Target: the bacterial ribonuclease VapC, MDPLILLDTSVLVDLLRGHEGCRTALDRAYDEGEQLAAATLTKVELLRGMRSPEKAAVRGLLDALLLVPLDDAVAERAGAYARRYRASHRGVDVPDFVIAATAAHLDAPLWTRNVRHFPMFEGLTAPY

Starting binder, a nanobody numbered sequentially along the chain shown: EVQLVESGGGLVQAGGSLRLSCVASGIELSEFLTAWYRQPPGNERDWVATIMRDRPKYADSVKGRFTVSRDNAKNTLYLQMNSLEPEDTATYYCWDLEYNIWGQGTLVTVSS

A model of the two together, with the target as the first chain:
């Protein structure tokens, strides 16, 4: 079974916009045998926020990723995170909890630029 | 000048085969992500196949019949299409993520 990394919207946007550090980090992950995954909620975020010239690139990227659905198990975990962290971390919202729950469900490292949004992952650092 | 040029399309009988080529000029094809799409007459452009580095992925409708590959020495993306069906009739386009560019397309017509 190939190891997965879960990419959130911040990483995917950097990739779409040619961020050099992002591309280098993803090339290294690919060379190490990692598969690239994203939550289906991230697909919603990309489709909602894409600029007109980005439409083809967004579709191409989404077609290449392993998309992980929000199923009952992920939803249960996301709810538990929300109950634990929402009051103490007012800038963290349901989409972040869903992303975190997806990564935990897969036992996959989360790649994000928004490290402060994931207090449930002690020691989390940005991948580039 | 930067462009992608598809070729190899044509008229073929159902059950036949074609090999499409997409040659890049003015750029190197992305080793990270390149893809084939198709636009059937009167329809939206649909995804066909992606190759990310050396890992292909296929739409369910073409899996087992089509093979995507890339020859970096020739700066060329290929699509081998076998067991063609009339529903495969479309203009086929290649696409590159790094430059976010499309070719002009090559027409494939599959007759009954």
């Amino acid at each position: 079974m190939d190891p997965l990394i879960l990419l959130d919207t911040s990483v995917l946007v950097d990739l779409l916009r040619g961020h050099e550090g992002c591309r280098t980090a993803l090339d290294r992950a690919y060379d190490e045998g990692e598969q690239l995954a994203a939550a289906t909620l991230t697909k919603v975020e990309l489709l909602r926020g894409m600029r007109s010239p980005e439409k083809a690139a967004v579709r191409g990227l989404l077609d290449a990723l392993l998309l992980v659905p929000l199923d009952d198990a992920v939803a249960e975990r996301a709810g538990a995170y929300a109950r634990r962290y929402r009051a103490s971390h007012r800038g963290v919202d349901v989409p972040d909890f869903v992303i975190a729950a997806t990564a935990a469900h897969l036992d996959a490292p989360l790649w994000t630029r928004n490290v402060r949004h994931f207090p449930m992952f002690e020691g989390l650092t940005a991948p580039y | 000048e930067v462009q992608l040029v598809e070729s190899g399309g044509g008229l073929v009988q159902a059950g036949g085969s074609l090999r499409l080529s997409c040659v890049a000029s003015g750029i190197e094809l992305s080793e990270f992500l390149t893809a084939w799409y198709r636009q059937p007459p009167g329809n939206e452009r649909d995804w066909v196949a992606t190759i990310m580095r050396d890992r292909p992925k296929y739409a369910d409708s073409v899996k087992g019949r089509f093979t995507v590959s890339r020859d970096n020495a020739k700066n060329t993306l290929y699509l081998q299409m076998n067991s063609l069906e009339p529903e495969d009739t479309a203009t086929y386009y290649c696409w590159d993520l790094e430059y976010n560019i499309w070719g002009q397309g090559t027409l494939v017509t599959v007759s009954s």

Every structure and binding effect below was computed, not measured, and would need experiments to confirm it.

Trial 1 tested R53L/D54F, two neighbors in CDR2, against the starting nanobody as the reference. The pair made a poorer predicted binder. In the reference, R53 formed salt bridges with the target's D27 and D31 and packed against its Y30, while D54 hydrogen-bonded to Y30 through both backbone and side chain. The changed complex could not be placed reliably, so no new contacts can be read. One possible reason is that F54 could not replace the side-chain hydrogen bond of D54, but the two replacements were not separated. The reference stayed unchanged.

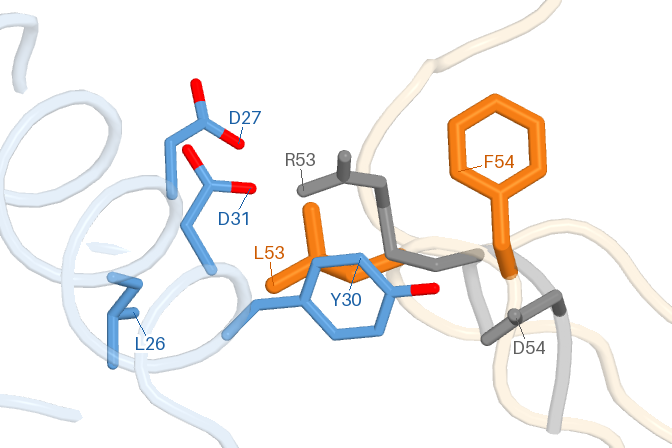
Close-up of R53L/D54F, with the old side chains in gray, the new ones in orange and target residues L26, D27, Y30 and D31 in blue. In every panel, a dashed line is a polar contact in that particular model; a bond that most other predictions lack is treated as absent in the text.

Trial 2 tested R53G in CDR2 together with E98Y in CDR3. The result was about level with the reference, which was kept. G53 gave up both salt bridges and retained only marginal contact with the target's Y30. At the other site, E98 had been only near the target's R23; Y98 packed against R23 and hydrogen-bonded to E20. The binder's unchanged R55 also gained a salt bridge with the target's D2. These gains may have offset the loss at position 53, though the trial cannot apportion the effects.

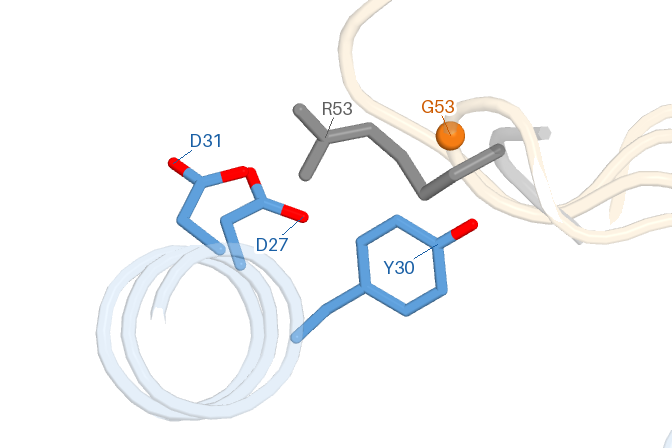
Close-up of R53G, with target residues D27, Y30 and D31 drawn.

Trial 3 tested F32H in CDR1 with R53I in CDR2. Together they were computed to be unfavorable, and the reference was retained. F32 had packed against the target's L15, R23, L26 and L36, a largely greasy surface; R53 had its salt bridges with D27 and D31. No dependable arrangement emerged for the altered complex. Histidine is smaller and more polar than phenylalanine, which plausibly suits those leucines less well, but R53I may have contributed too.

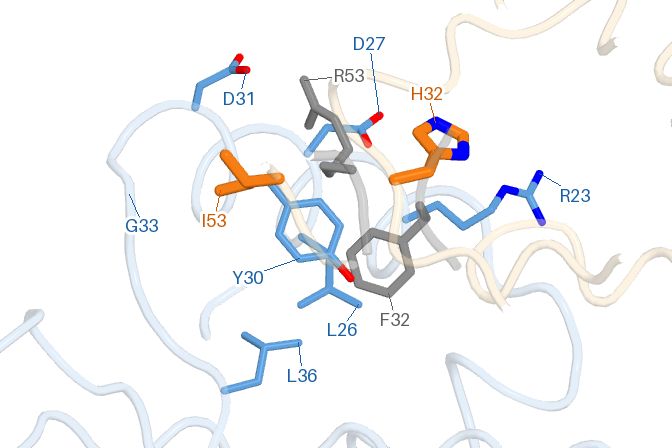
Close-up of F32H/R53I, with target residues R23, L26, D27, Y30, D31, G33 and L36 drawn.

Trial 4 tested S30R/L33E, both in CDR1. The outcome was a poorer predicted binder than the reference, so neither replacement was kept. S30 had made only slight contact with the target's R23, whereas L33 had packed against L61 and A64. The new complex had no trustworthy placement. A likely contributor is the charge of E33, which is poorly matched to the apolar side chains of L61 and A64; the share due to S30R is unknown.

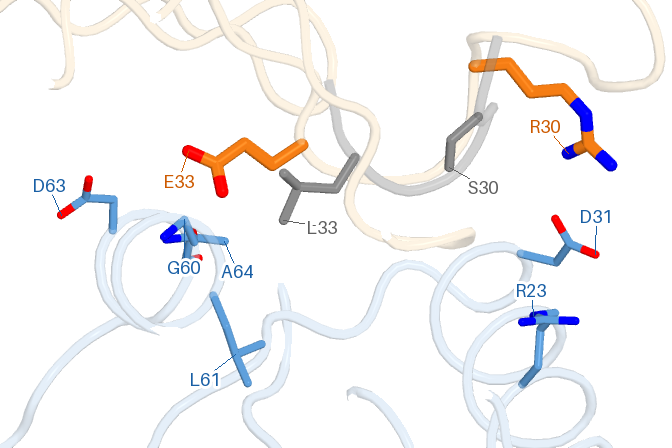
Close-up of L33E/S30R, with target residues R23, D31, G60, L61, D63 and A64 drawn.

Trial 5 tested S30Y in CDR1 with R55L in CDR2. Predicted binding was again poorer, and the reference did not move. R55 had packed against the target's Y30 while its side chain hydrogen-bonded to the backbone of E34. Leucine can offer a greasy surface but no side-chain hydrogen bond, a plausible cost here. S30 had little contact to lose. With the new pose uncertain, the effects of the two replacements cannot be divided.

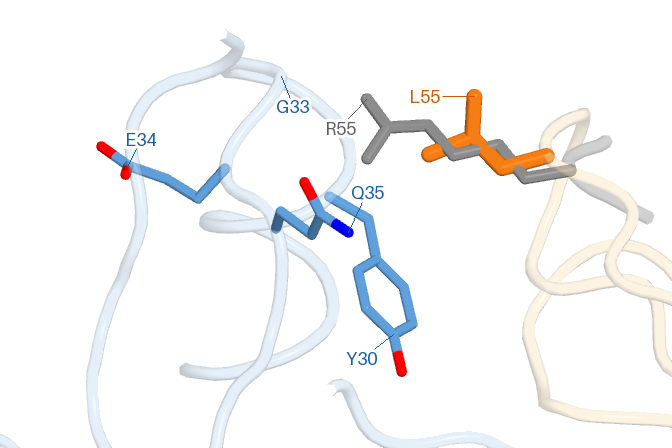
Close-up of R55L, with target residues Y30, G33, E34 and Q35 drawn.

Trial 6 tested K57Y at the end of CDR2 with N100L in CDR3. This combination, too, was computed to be unfavorable and was not carried forward. The side chain of K57 had hydrogen-bonded to the target's backbone at D63 and L65; N100 had only brushed P53 and A57. The model did not settle on a position for the changed complex. Losing the long, positively charged lysine may have cost those backbone hydrogen bonds, but N100L remains a possible contributor.

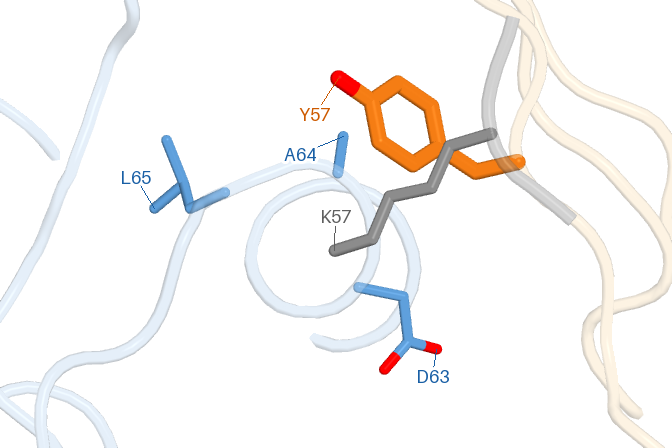
Close-up of K57Y, with target residues D63, A64 and L65 drawn.

Trial 7 tested a single replacement, L97F in CDR3. It gave a much better predicted binder and became part of the reference. L97 had only grazed the target's L16, while F97 packed against both L15 and L16. This came despite losses elsewhere: the binder's F32 no longer packed against L26 or L36, and Y37 lost its hydrogen bond to the backbone of G60. The larger aromatic side chain probably fills this greasy site better. Because nothing else was changed, the gain belongs to L97F.

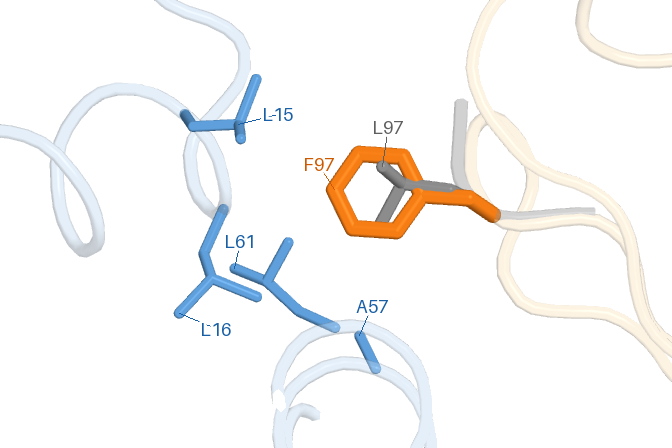
Close-up of L97F, with target residues L15, L16, A57 and L61 drawn.

Trial 8 tested N100Q, also in CDR3 and also alone. It was a poorer predicted binder than the new reference, so N100 stayed. In that reference, the side chain of N100 hydrogen-bonded to the backbone of the target's P53. Q100 packed against A57 instead and lost that bond. Glutamine has the same amide group on a longer side chain, so the extra length may have disturbed the fit. New contacts by the binder's R55 and F97 did not make up the difference.

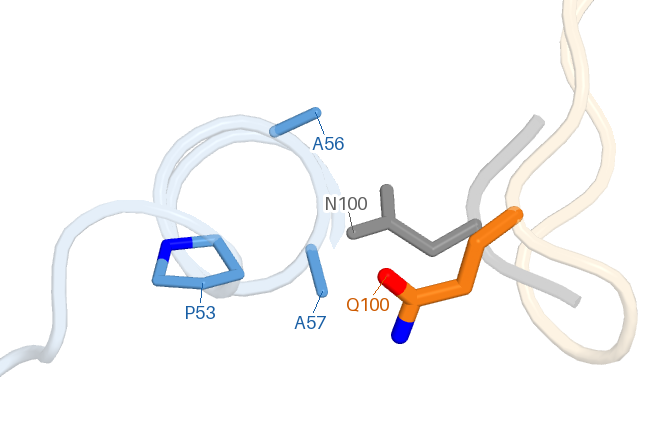
Close-up of N100Q, with target residues P53, A56 and A57 drawn.

Trial 9 tested R53F in CDR2 with E98D in CDR3. The pair was computed to be favorable, and both replacements entered the reference. R53 had salt-bridged D27 and D31, hydrogen-bonded to the backbone of D27 and packed against Y30. F53 dropped the charge pairing but packed against R23, L26, D27 and Y30. D98 kept the salt bridge with R23 that E98 had made. Broad aromatic packing plausibly repaid the lost charge contacts, though the improvement cannot be assigned to R53F alone.

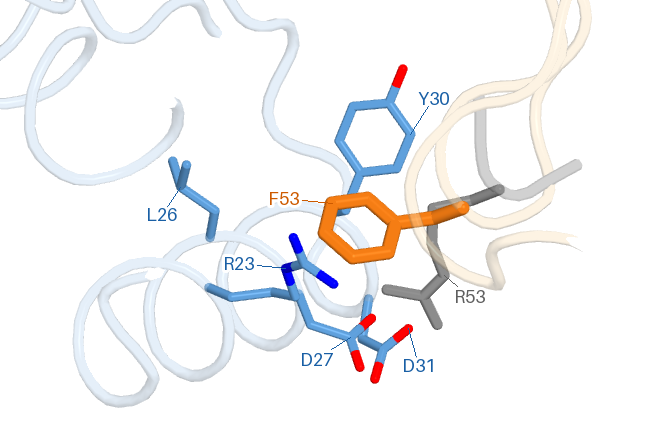
Close-up of R53F, with target residues R23, L26, D27, Y30 and D31 drawn.

Trial 10 tested L33H in CDR1 with N100Y in CDR3. The result was a much poorer predicted binder, and the reference was unchanged. L33 now lay only lightly against the target's G60, L61 and A64, while N100 held its hydrogen bond to the backbone of P53. No firm pose was obtained after the replacements. The bulk of tyrosine may not suit the place of the small N100, but the polar H33 could also have been at fault.

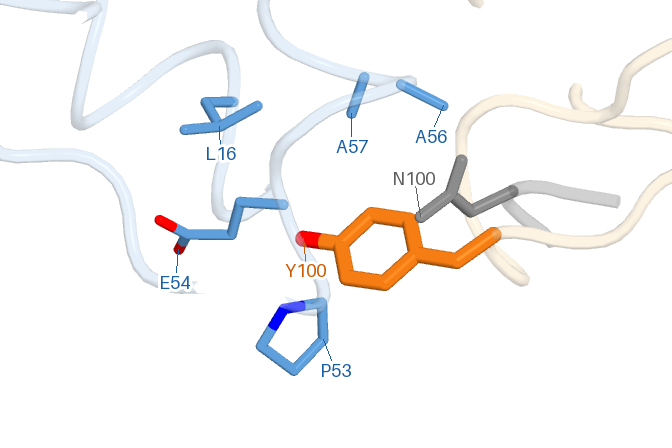
Close-up of N100Y, with target residues L16, P53, E54, A56 and A57 drawn.

Trial 11 tested F53R, returning arginine to CDR2, with N100V in CDR3. Compared with the reference, this was predicted to bind far less well, and it was set aside. R53 regained salt bridges with D27 and D31 and a hydrogen bond to the backbone of D27, but lost the packing against R23 and L26. V100 no longer hydrogen-bonded to P53 and only skimmed A56. Valine's lack of a polar side-chain group explains that lost bond; how much each replacement cost is unresolved.

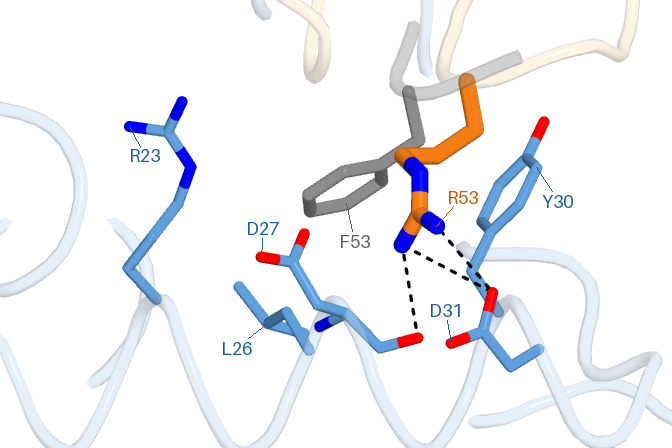
Close-up of F53R, with target residues R23, L26, D27, Y30 and D31 drawn.

Trial 12 tested M52L in CDR2 with W95Y in CDR3. It produced a better predicted binder, and both replacements were carried forward. M52 had packed against the target's Y30, L36 and A64; L52 kept Y30 and A64 but gave up L36. W95 had packed against A56, A57 and G60, whereas Y95 packed against A56 and added a side-chain hydrogen bond to the backbone of A57. That polar contact may have helped, since tyrosine pairs an aromatic ring with a hydroxyl. The two contributions remain unseparated.

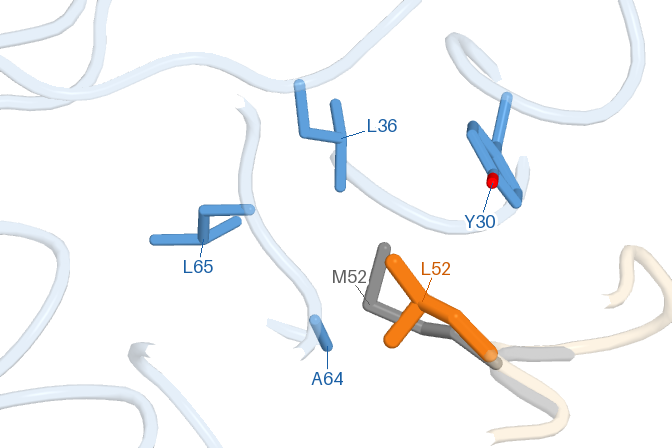
Close-up of M52L, with target residues Y30, L36, A64 and L65 drawn.

Trial 13 tested D54S in CDR2 by itself. Predicted binding was practically unchanged, and the reference kept D54. In this version of the complex, D54 sat near the target's D31, two negative charges close together. S54 removed that likely repulsion but made only faint contact with D31. Meanwhile F32 lost its packing against L61, and K57 lost its hydrogen bond to the backbone of L65. These losses may have cancelled the relief.

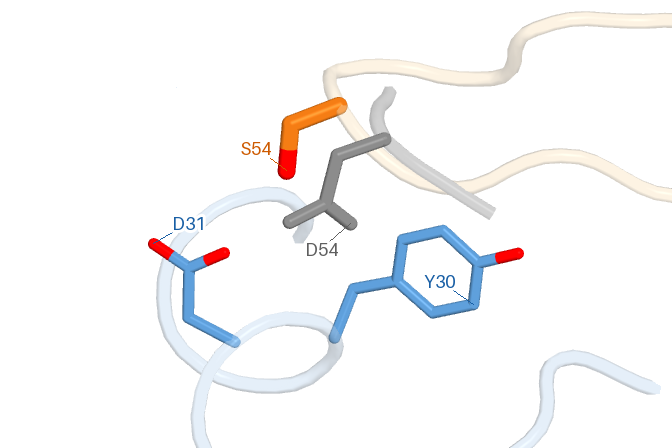
Close-up of D54S, with target residues Y30 and D31 drawn.

Trial 14 tested E28I in CDR1 with K57R in CDR2. The pair was neither clearly favorable nor unfavorable, and the reference was not altered. Position 28 had no lasting target contact before or after. K57 had packed against A64 and hydrogen-bonded to the backbone of D63 and L65; R57 kept the packing and bonded to the backbone of A64 and L65. Both side chains are long and positively charged, which probably explains the similar contacts.

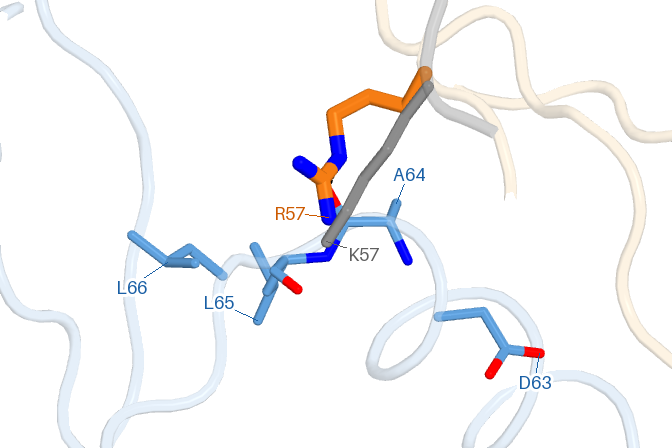
Close-up of K57R, with target residues D63, A64, L65 and L66 drawn.

Trial 15 tested R55V in CDR2 with F97M in CDR3. Together they gave a much poorer predicted binder, so R55 and F97 remained. The direct contacts do not account for the size of the drop: V55 still packed against Y30, and M97 still packed against L16 and A57. Elsewhere, F32 lost L61, and K57 exchanged its packing on A64 and its bond to the L65 backbone for a hydrogen bond to Y30. Loss of the aromatic ring at 97 is one possible cause, but not an isolated one.

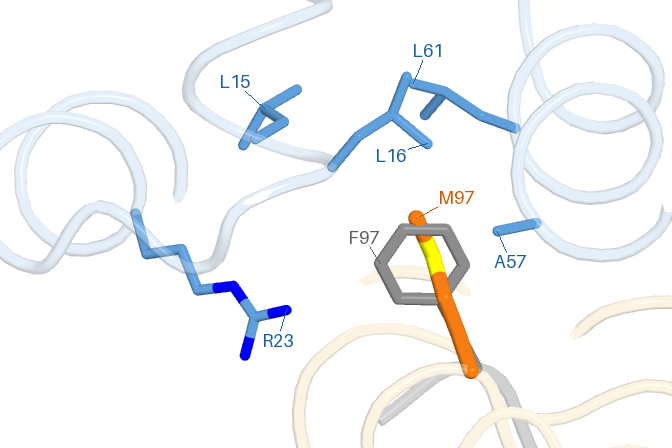
Close-up of F97M, with target residues L15, L16, R23, A57 and L61 drawn.

Trial 16 tested L33H in CDR1 with F97S in CDR3. The combination was computed to be strongly unfavorable and was rejected. H33 still packed against G60, as L33 had, but S97 barely met A57 and lost L16 altogether. F32 also lost L61, and K57 lost its bond to the L65 backbone. Small, polar serine cannot fill the space of phenylalanine, a likely reason for much of the decline, although L33H was present as well.

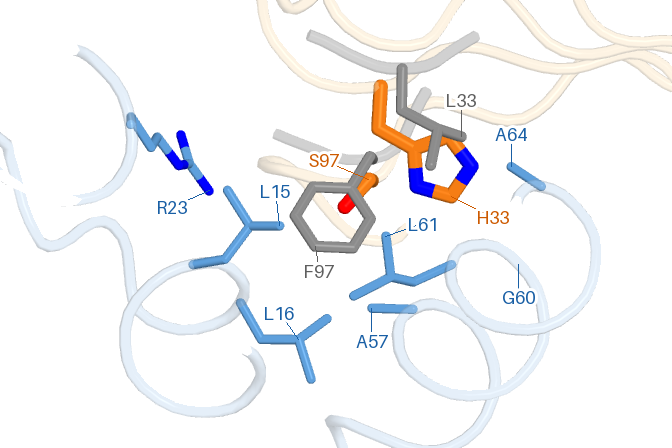
Close-up of F97S/L33H, with target residues L15, L16, R23, A57, G60, L61 and A64 drawn.

Trial 17 tested F32R in CDR1 with T50N in CDR2. This was a far poorer predicted binder, and the reference stood. F32 had packed against L15, R23 and L61, while T50 had only slight contact with A64. The altered complex had no reliable pose. Arginine would bring positive charge toward the target's own R23 and replace an aromatic ring beside two leucines, a plausible mismatch; T50N cannot be excluded as a contributor.

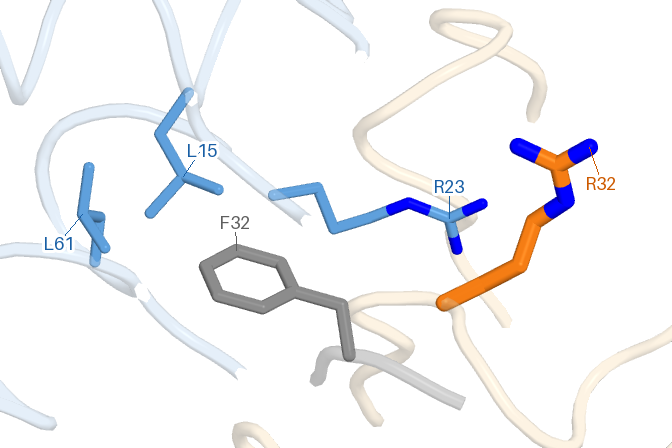
Close-up of F32R, with target residues L15, R23 and L61 drawn.

The overall best was therefore the reference from trial 12, carrying M52L, R53F, W95Y, L97F and E98D, and predicted to bind far better than the start: EVQLVESGGGLVQAGGSLRLSCVASGIELSEFLTAWYRQPPGNERDWVATILFDRPKYADSVKGRFTVSRDNAKNTLYLQMNSLEPEDTATYYCYDFDYNIWGQGTLVTVSS

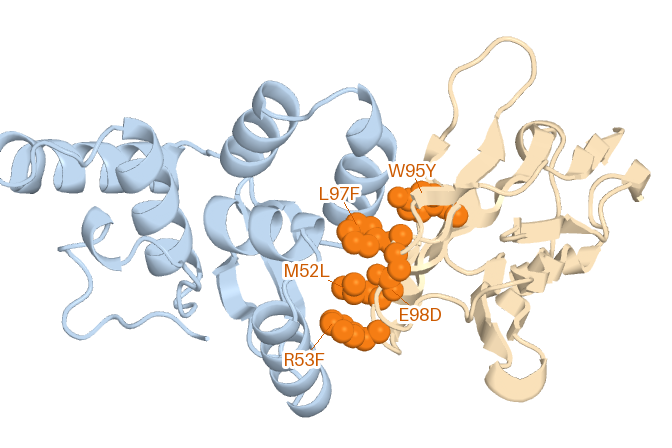
The whole final complex, with the target in pale blue, the binder in pale orange and the side chains that differ from the start as orange spheres.

The predictions favor a binder that presents aromatic side chains to this target's greasy helical surface. Position 97 has the clearest support: phenylalanine against L16 and its neighbors beat leucine in isolation, while methionine and serine fared badly in pairs. F32 also merits keeping beside L15, R23 and L61; histidine and arginine both accompanied losses. At 53, phenylalanine was favored alongside E98D, but leucine and isoleucine appeared in poorer pairs, so greasiness alone is not a safe rule.

Polar contacts matter around that core. N100 is best left as asparagine for the backbone of P53: glutamine was poorer by itself, and leucine, tyrosine and valine all appeared in losing pairs. Position 57 favors a long, positively charged side chain reaching the backbone near D63 to L65, with lysine and arginine similar. An acid at 98 can pair with R23, and Y95 combines packing on A56 with a hydrogen bond to A57, though neither was tested alone. R55 is prudent to retain, since both pairs that replaced it did worse.

Position 33 seems to favor leucine over glutamate or histidine, with the doubt that comes from paired changes. Position 54 tolerated serine in the improved design, so it offers some freedom. The main things to avoid are shrinking the aromatic contact at 97, putting charge in place of F32 or L33, and giving up the N100 contact for bulk or grease.